# Mutating an antibody Fv against a hotdog fold thioesterase

The target is a hotdog fold thioesterase from Natrialbaceae.

Target sequence: MTDDVDAAREHIRADPFCGTLGIDFATIEPGYAETTLTVTEDVVNFNGKLHGAVIFALADAAAAAATQADGQTVVGIETNTSFLSAAEPGDTLIATARIIHESSQLNGTRVVVEKEDGTQIAMFRVRGYRIE

Starting Fv, numbered sequentially along each chain: VH: QVQLVESGGVVVQPGGSLRLSCAASGFTFSDYFMHWVRQAPGKGLEWVSLISGSQGATHYSDSVKGRFTISRDNSKNSLYLQMNSLRTEDTALYYCAKGREPRSSFEVIEAWGQGTLVTVSS VL: QSVLTQPPSASGTPGQRVTISCSGSSADFGDEDVNWYQHLPGTAPKLLIYSNDERASGVPDRFSGSKSGTSASLAISGLQSEDEADYYCAASGFTNTVVFGGGTKLTVL

A model of the two together, with the target as the first chain:
Amino acid sequence: MTDDVDAAREHIRADPFCGTLGIDFATIEPGYAETTLTVTEDVVNFNGKLHGAVIFALADAAAAAATQADGQTVVGIETNTSFLSAAEPGDTLIATARIIHESSQLNGTRVVVEKEDGTQIAMFRVRGYRIE
Amino acid sequence: QVQLVESGGVVVQPGGSLRLSCAASGFTFSDYFMHWVRQAPGKGLEWVSLISGSQGATHYSDSVKGRFTISRDNSKNSLYLQMNSLRTEDTALYYCAKGREPRSSFEVIEAWGQGTLVTVSS
Amino acid sequence: QSVLTQPPSASGTPGQRVTISCSGSSADFGDEDVNWYQHLPGTAPKLLIYSNDERASGVPDRFSGSKSGTSASLAISGLQSEDEADYYCAASGFTNTVVFGGGTKLTVL
Repeated sequence: MTDDVDAAREHIRADPFCGTLGIDFATIEPGYAETTLTVTEDVVNFNGKLHGAVIFALADAAAAAATQADGQTVVGIETNTSFLSAAEPGDTLIATARIIHESSQLNGTRVVVEKEDGTQIAMFRVRGYRIE
Repeated sequence: QVQLVESGGVVVQPGGSLRLSCAASGFTFSDYFMHWVRQAPGKGLEWVSLISGSQGATHYSDSVKGRFTISRDNSKNSLYLQMNSLRTEDTALYYCAKGREPRSSFEVIEAWGQGTLVTVSS
Repeated sequence: QSVLTQPPSASGTPGQRVTISCSGSSADFGDEDVNWYQHLPGTAPKLLIYSNDERASGVPDRFSGSKSGTSASLAISGLQSEDEADYYCAASGFTNTVVFGGGTKLTVL
């Protein structure tokens, strides 16, 4: 069990898409995870604000880590994102994911995305389905 | 069986510092979120802080943020609370507390210690 | 920042059913599970109910919980003298903190 959790963490931290976007996995625990991003010029939209898709990716990565940290395979089947505030180059964002309910094959995960100063950037929810 | 034993509560002057300890046994300490919860005389329970199992994630109530630091040493099965810039309103019985399960919501607190009394007075 | 509101006191006589309410100030509370704790003075608090309606190990089935929208309830049926205690609801705060209600002192008459 502990060896499986360590293996799962290594697997999750190796996410190539997160690497491309500059998303770091700060904390990975069964049922809880944190991801971070420092906004650079290459992840902004045509208005110069952090791209909404990158905010989504930051939150989704945290949720995936939280649900799969003990070696389970979970696929997202439904998401909801509320974008609350813009972020700009130089901002550091923290996405904090936690499981809010879990059954034998379904789970619900909430993610809050904030700037370091506590400014709320987004709220994210995902329903996951456990494959194995 | 799960045991949580707090220590370090004493009388201290305003502006002072104090470190609380909690010795844990009867469970795999590193798997669980741990909490500090306090109760001031004549008041209700107030959550103070939490720390994740092995990766060091922490959260604090607004009343203590910037003054208190939660930490753990998983090799010693120990939880700590460093309290700086103490105020009279920090006078309380401080409980060490254990989360219910690794995958449950972190706010579910399953087991509590007996508490250690911190008194901040001149 | 969520605030959980409980009545400051409740009372009943042995054998009666008593309910204790807990309401949240924000819409986020509707998505949060509520936990209930019993606190007998001079002892450690004890988990009674988690996930809105699940009894913790060793808790008698005369204790029950429910949640609808921004309101949650703890019900105690067949009230007994040993049920005289403080009762707290708790949930996660919007900023990934933990929030307790103000507590309800239950008196058994």

All structures and binding outcomes here are computer predictions, not measurements.

## Round 1

Heavy-chain glutamate 107, in CDR-H3, is mutated to glutamine. In the starting design, our first template, it forms a salt bridge with target Arg98. Does the variant bind less or more avidly?

Prediction: Far less avidly.

No reliable binding pose emerges. Glutamine has a similar shape but no charge, so this template probably depends on the ion pair.

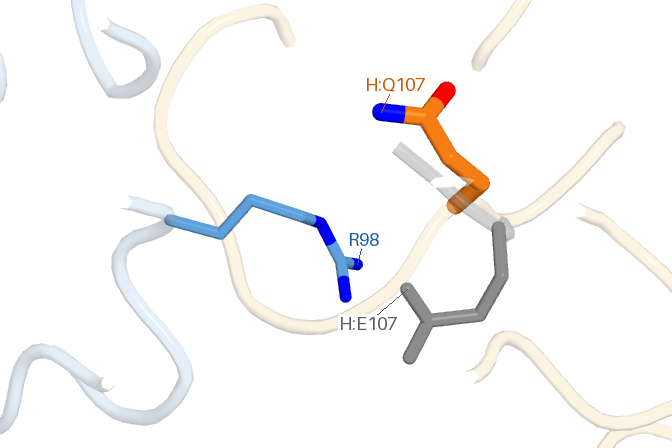
Heavy-chain glutamate 107 to glutamine near target Arg98, with the old side chain gray, the new one orange and target residues blue. Here and below, any dashes link polar atoms that lie close in one sampled model; a bond that most other predictions lack is treated as absent in the text.

## Round 2

Heavy-chain Phe33, in CDR-H1, rests against target Tyr32. Could mutating phenylalanine 33 to alanine weaken the interaction?

Prediction: Yes, it likely weakens it greatly.

The Fv can no longer be placed with confidence. A methyl group presumably cannot replace the ring's broad contact with the tyrosine.

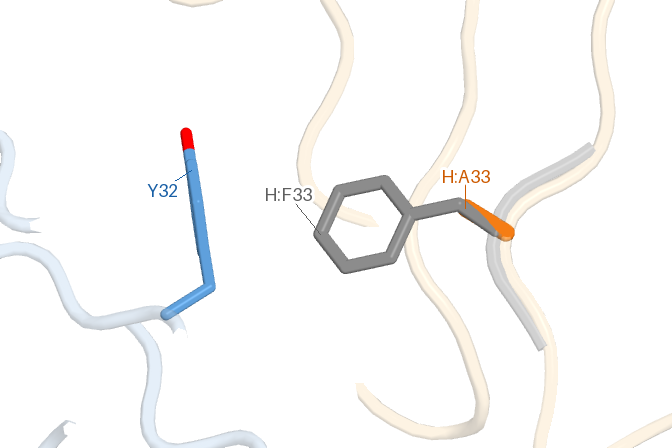
Heavy-chain phenylalanine 33 to alanine, with target Tyr32.

## Round 3

Heavy-chain Arg103, in CDR-H3, lies against target Pro30 and Asp70 and forms salt bridges with Asp70 and Glu102. True or false: mutating arginine 103 to tyrosine changes binding very little.

Prediction: False; binding deteriorates sharply.

The variant's pose is uncertain. A neutral, rigid ring seems a poor substitute for a flexible cation between acidic residues.

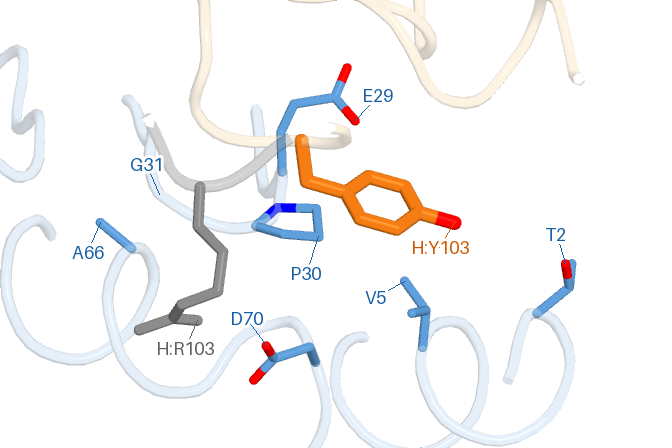
Heavy-chain arginine 103 to tyrosine, with target residues including Glu29, Pro30 and Asp70.

## Round 4

Heavy-chain Ser54, in CDR-H2, hydrogen-bonds to target Arg9 and Glu29, and its backbone also bonds to Glu29. Does mutating serine 54 to valine favor binding or disfavor it?

Prediction: It strongly disfavors it.

No convincing complex forms. The cause could be the missing hydroxyl, or a branched side chain that disturbs this polar stretch of loop.

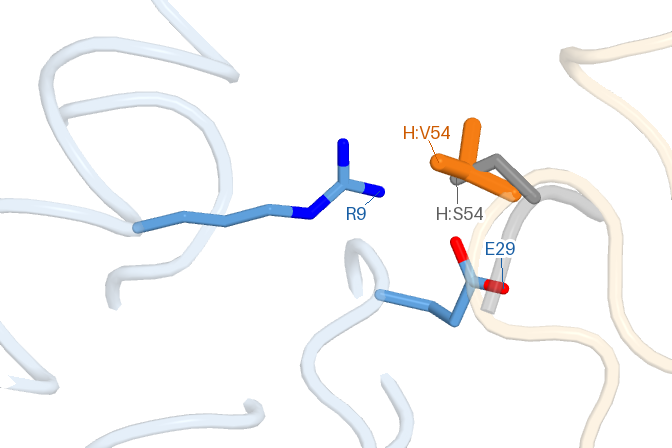
Heavy-chain serine 54 to valine, with target Arg9 and Glu29.

## Round 5

Heavy-chain phenylalanine 33, the CDR-H1 ring against target Tyr32, is now mutated to valine. Does this variant bind less or more avidly than the template?

Prediction: Much less avidly.

As with alanine, the pose is unresolved. Hydrophobic character alone appears insufficient, which suggests that the ring's size or flat face matters.

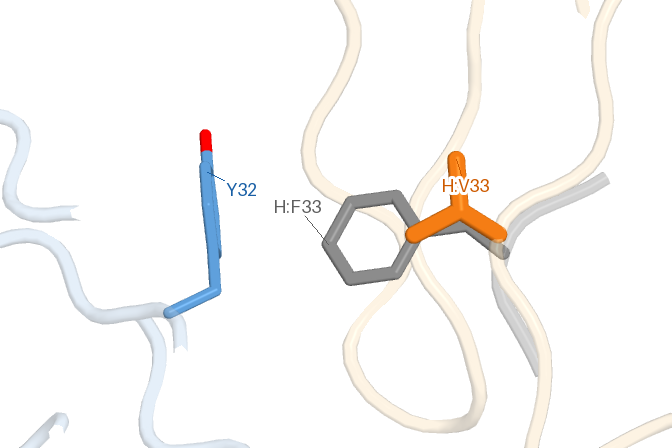
Heavy-chain phenylalanine 33 to valine, with target Tyr32.

## Round 6

Light-chain Asp31, in CDR-L1, forms salt bridges with target Arg110 and Arg125. Could mutating aspartate 31 to alanine weaken the interaction?

Prediction: Yes, it likely weakens it severely.

The variant has no dependable pose, probably because alanine offers this basic patch neither a charge nor a polar side chain.

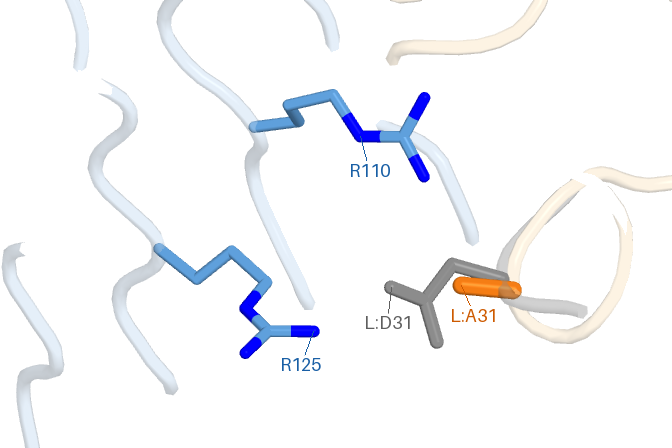
Light-chain aspartate 31 to alanine, with target Arg110 and Arg125.

## Round 7

The same light-chain aspartate 31, paired with target Arg110 and Arg125, is mutated to threonine. True or false: binding changes very little from the template.

Prediction: False; binding deteriorates greatly.

Again the placement is uncertain. Threonine can hydrogen-bond but, like alanine, is neutral, which points to negative charge as the feature needed here.

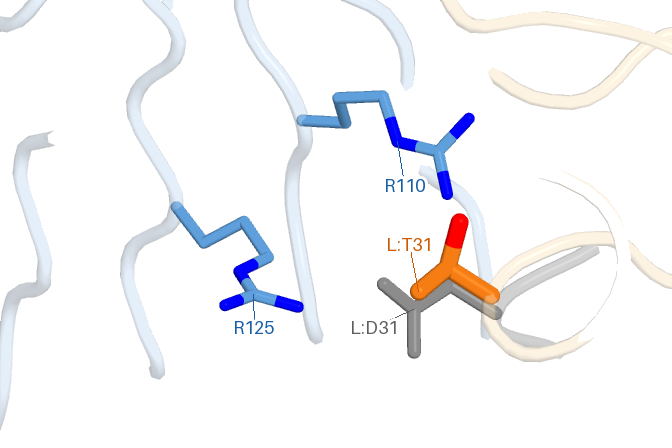
Light-chain aspartate 31 to threonine, with target Arg110 and Arg125.

## Round 8

Heavy-chain Gln55, in CDR-H2, sits against target Arg9, Thr27 and Glu29. It hydrogen-bonds to Arg13 and, through its backbone, to Glu29. Does mutating glutamine 55 to glutamate favor binding or disfavor it?

Prediction: It strongly favors it, and the variant becomes the template.

Glu55 forms salt bridges with target Arg9 and Arg13 and a hydrogen bond to the Ile28 backbone. It still lies against Arg9 and keeps its backbone bond to Glu29. Heavy-chain Ser54 loses its side-chain bonds to target Arg9 and Glu29, but the new charge pairing apparently outweighs that cost.

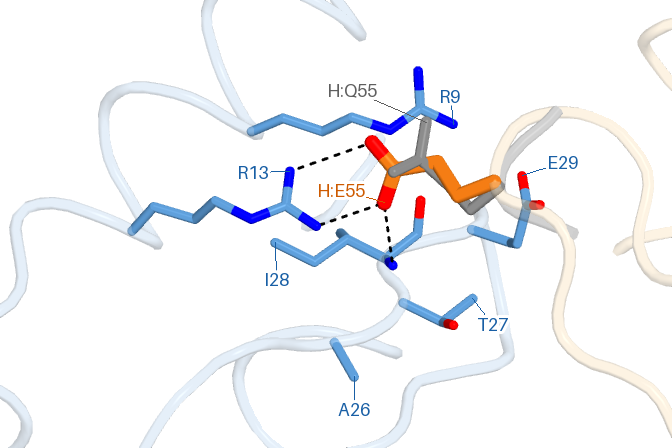
Heavy-chain glutamine 55 to glutamate, with target residues including Arg9, Arg13, Ile28 and Glu29.

## Round 9

Light-chain serine 92, in CDR-L3, is mutated to valine. In the current template it only grazes target Arg98. Is binding less or more avid?

Prediction: More avid, so the mutation joins the template.

Val92 packs against target Arg98, plausibly because an arginine offers nonpolar surface as well as charge. Elsewhere, heavy-chain Arg103 gains packing with target Asp70, heavy-chain Ser105 hydrogen-bonds to target Arg98, and light-chain Asn96 bonds to target Thr96. Light-chain Phe94 loses its packing with target Val112 and Met123.

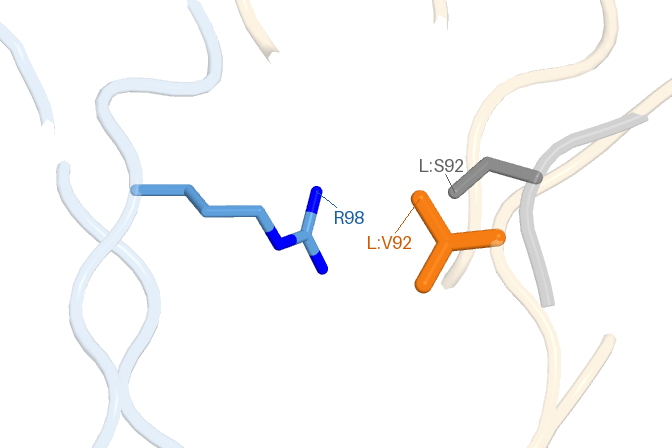
Light-chain serine 92 to valine, with target Arg98.

## Round 10

Heavy-chain Glu107, in CDR-H3, now makes only marginal contact with target Arg98. Could mutating glutamate 107 to glutamine weaken the interaction in this template?

Prediction: Unlikely; it should strengthen it. The mutation is carried forward.

Gln107 hydrogen-bonds to the backbone of target Ile99, while light-chain Asp33 and the light-chain Asp31 backbone gain bonds to target His101. The hydrogen bonds gained in round 9 disappear, as does one from heavy-chain His59 to target Glu34.

This reverses the result of round 1. With the salt bridge already gone, the charge probably costs little to remove, and the amide can donate a hydrogen bond that a carboxylate cannot.

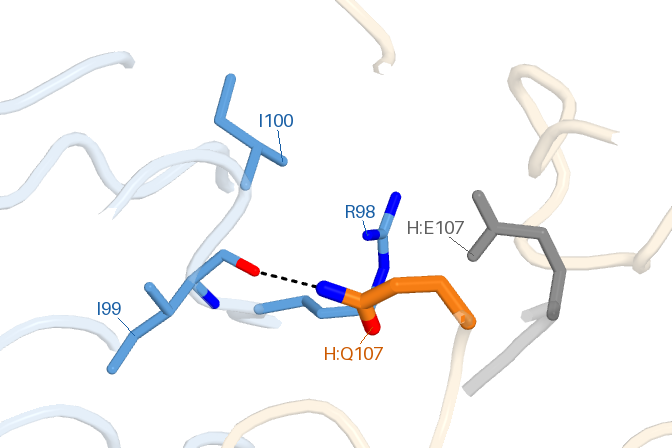
Heavy-chain glutamate 107 to glutamine, with target Arg98, Ile99 and Ile100.

## Round 11

Heavy-chain Ala57, in CDR-H2, lies against target Thr27 and Tyr32. True or false: mutating alanine 57 to histidine changes binding very little.

Prediction: False; binding deteriorates badly.

No trustworthy pose is found. The imidazole ring may be too large for a space that suits a methyl group.

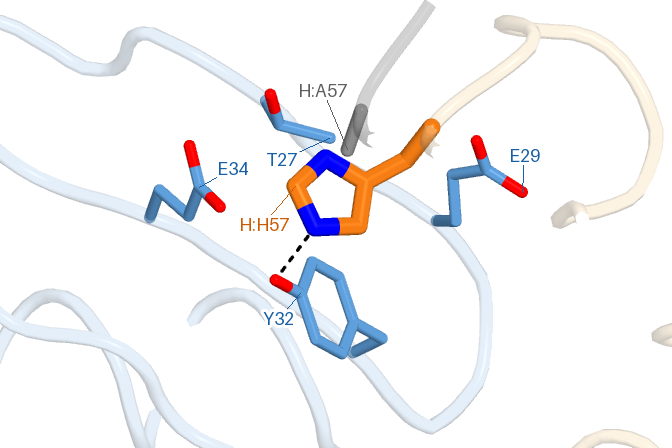
Heavy-chain alanine 57 to histidine, with target Thr27, Glu29, Tyr32 and Glu34.

## Round 12

Heavy-chain Arg103 still contacts target Pro30 and pairs with Asp70 and Glu102. It now also hydrogen-bonds to target Gln72 and the Thr67 backbone. Does mutating arginine 103 to glycine favor binding or disfavor it?

Prediction: It heavily disfavors it.

The Fv adopts a different pose, with Gly103 merely brushing target Gly118, Thr119 and Gln120. Together with the tyrosine result, this suggests that arginine's reach and charge anchor CDR-H3.

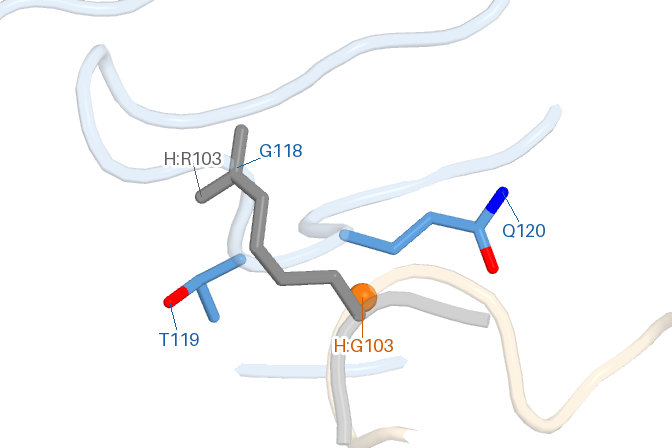
Heavy-chain arginine 103 to glycine, with target Gly118, Thr119 and Gln120.

## Round 13

Light-chain phenylalanine 29, in CDR-L1, is mutated to leucine. The ring has only a glancing contact with target Arg110. Does the variant bind less or more avidly?

Prediction: About equally avidly, so the template keeps phenylalanine.

Leu29 makes no persistent contact with the target. The ring seemingly adds little to the interface.

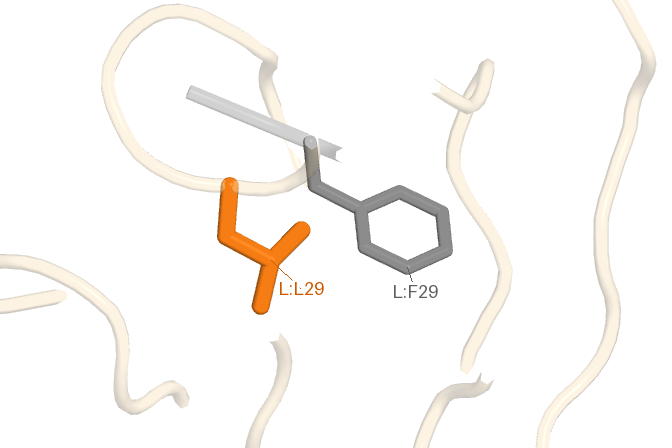
Light-chain phenylalanine 29 to leucine, with no target residue near enough to draw.

## Round 14

Heavy-chain Phe106, in CDR-H3, presses against target Tyr32 and Arg98. Could mutating phenylalanine 106 to valine weaken the interaction?

Prediction: Yes, likely by a wide margin.

The complex has no well-defined arrangement. Valine is probably too short to span both partners, and it lacks an aromatic face.

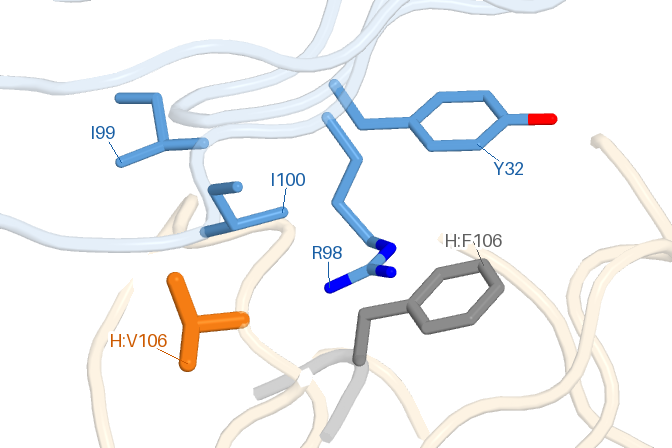
Heavy-chain phenylalanine 106 to valine, with target Tyr32, Arg98, Ile99 and Ile100.

## Round 15

Heavy-chain His59, in CDR-H2, hydrogen-bonds to target Tyr32. True or false: mutating histidine 59 to valine changes binding very little.

Prediction: True. The template keeps histidine.

Val59 has no lasting contact with the target, so the hydrogen bond appears dispensable, perhaps because other side chains already hold the tyrosine.

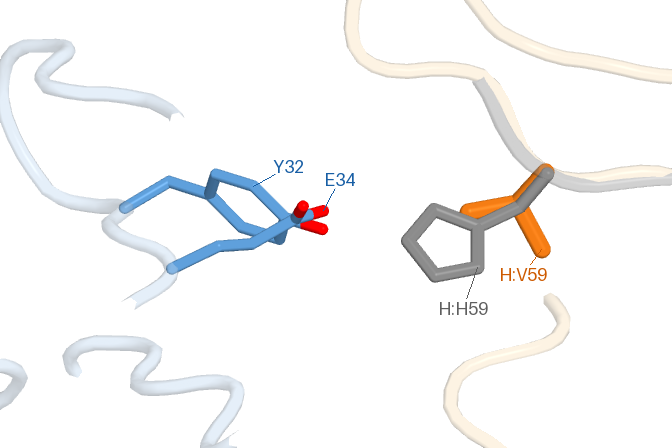
Heavy-chain histidine 59 to valine, with target Tyr32 and Glu34.

## The best design

The round 10 template is the best overall, with far better predicted binding than the start. It carries heavy-chain glutamine 55 to glutamate, light-chain serine 92 to valine and heavy-chain glutamate 107 to glutamine.

Final sequence: VH: QVQLVESGGVVVQPGGSLRLSCAASGFTFSDYFMHWVRQAPGKGLEWVSLISGSEGATHYSDSVKGRFTISRDNSKNSLYLQMNSLRTEDTALYYCAKGREPRSSFQVIEAWGQGTLVTVSS VL: QSVLTQPPSASGTPGQRVTISCSGSSADFGDEDVNWYQHLPGTAPKLLIYSNDERASGVPDRFSGSKSGTSASLAISGLQSEDEADYYCAAVGFTNTVVFGGGTKLTVL

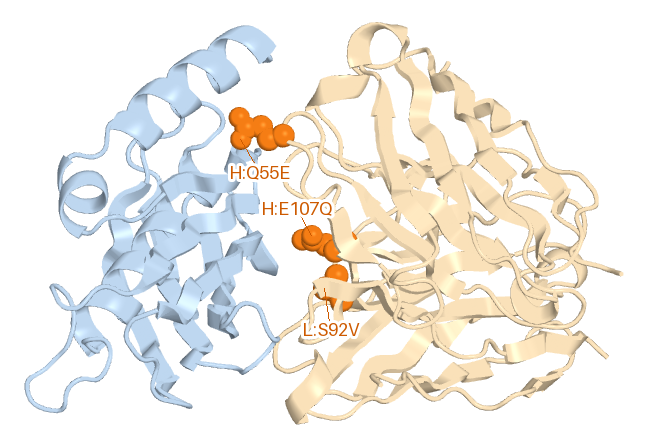
The whole final complex, with the target pale blue, the binder pale orange and side chains that differ from the start as orange spheres.

## What this target wants

The predictions favor matched charges: heavy-chain Glu55 at target Arg9 and Arg13, heavy-chain Arg103 at target Asp70 and Glu102, and light-chain Asp31 at target Arg125. Light-chain Glu32 also pairs with target Arg98 and Arg110, though no round tests it.

Around target Tyr32 and Arg98, they favor close packing: aromatic rings at heavy-chain 33 and 106, a small side chain at heavy-chain 57, and valine over serine at light-chain 92. Heavy-chain 107 depends on context, with glutamate preferred while it pairs with target Arg98 and glutamine once that pairing has faded.

Heavy-chain 59 tolerates valine and light-chain 29 tolerates leucine. To preserve predicted binding, avoid neutralizing the charged anchors, shrinking the rings beside target Tyr32, or adding bulk at heavy-chain 54 and 57.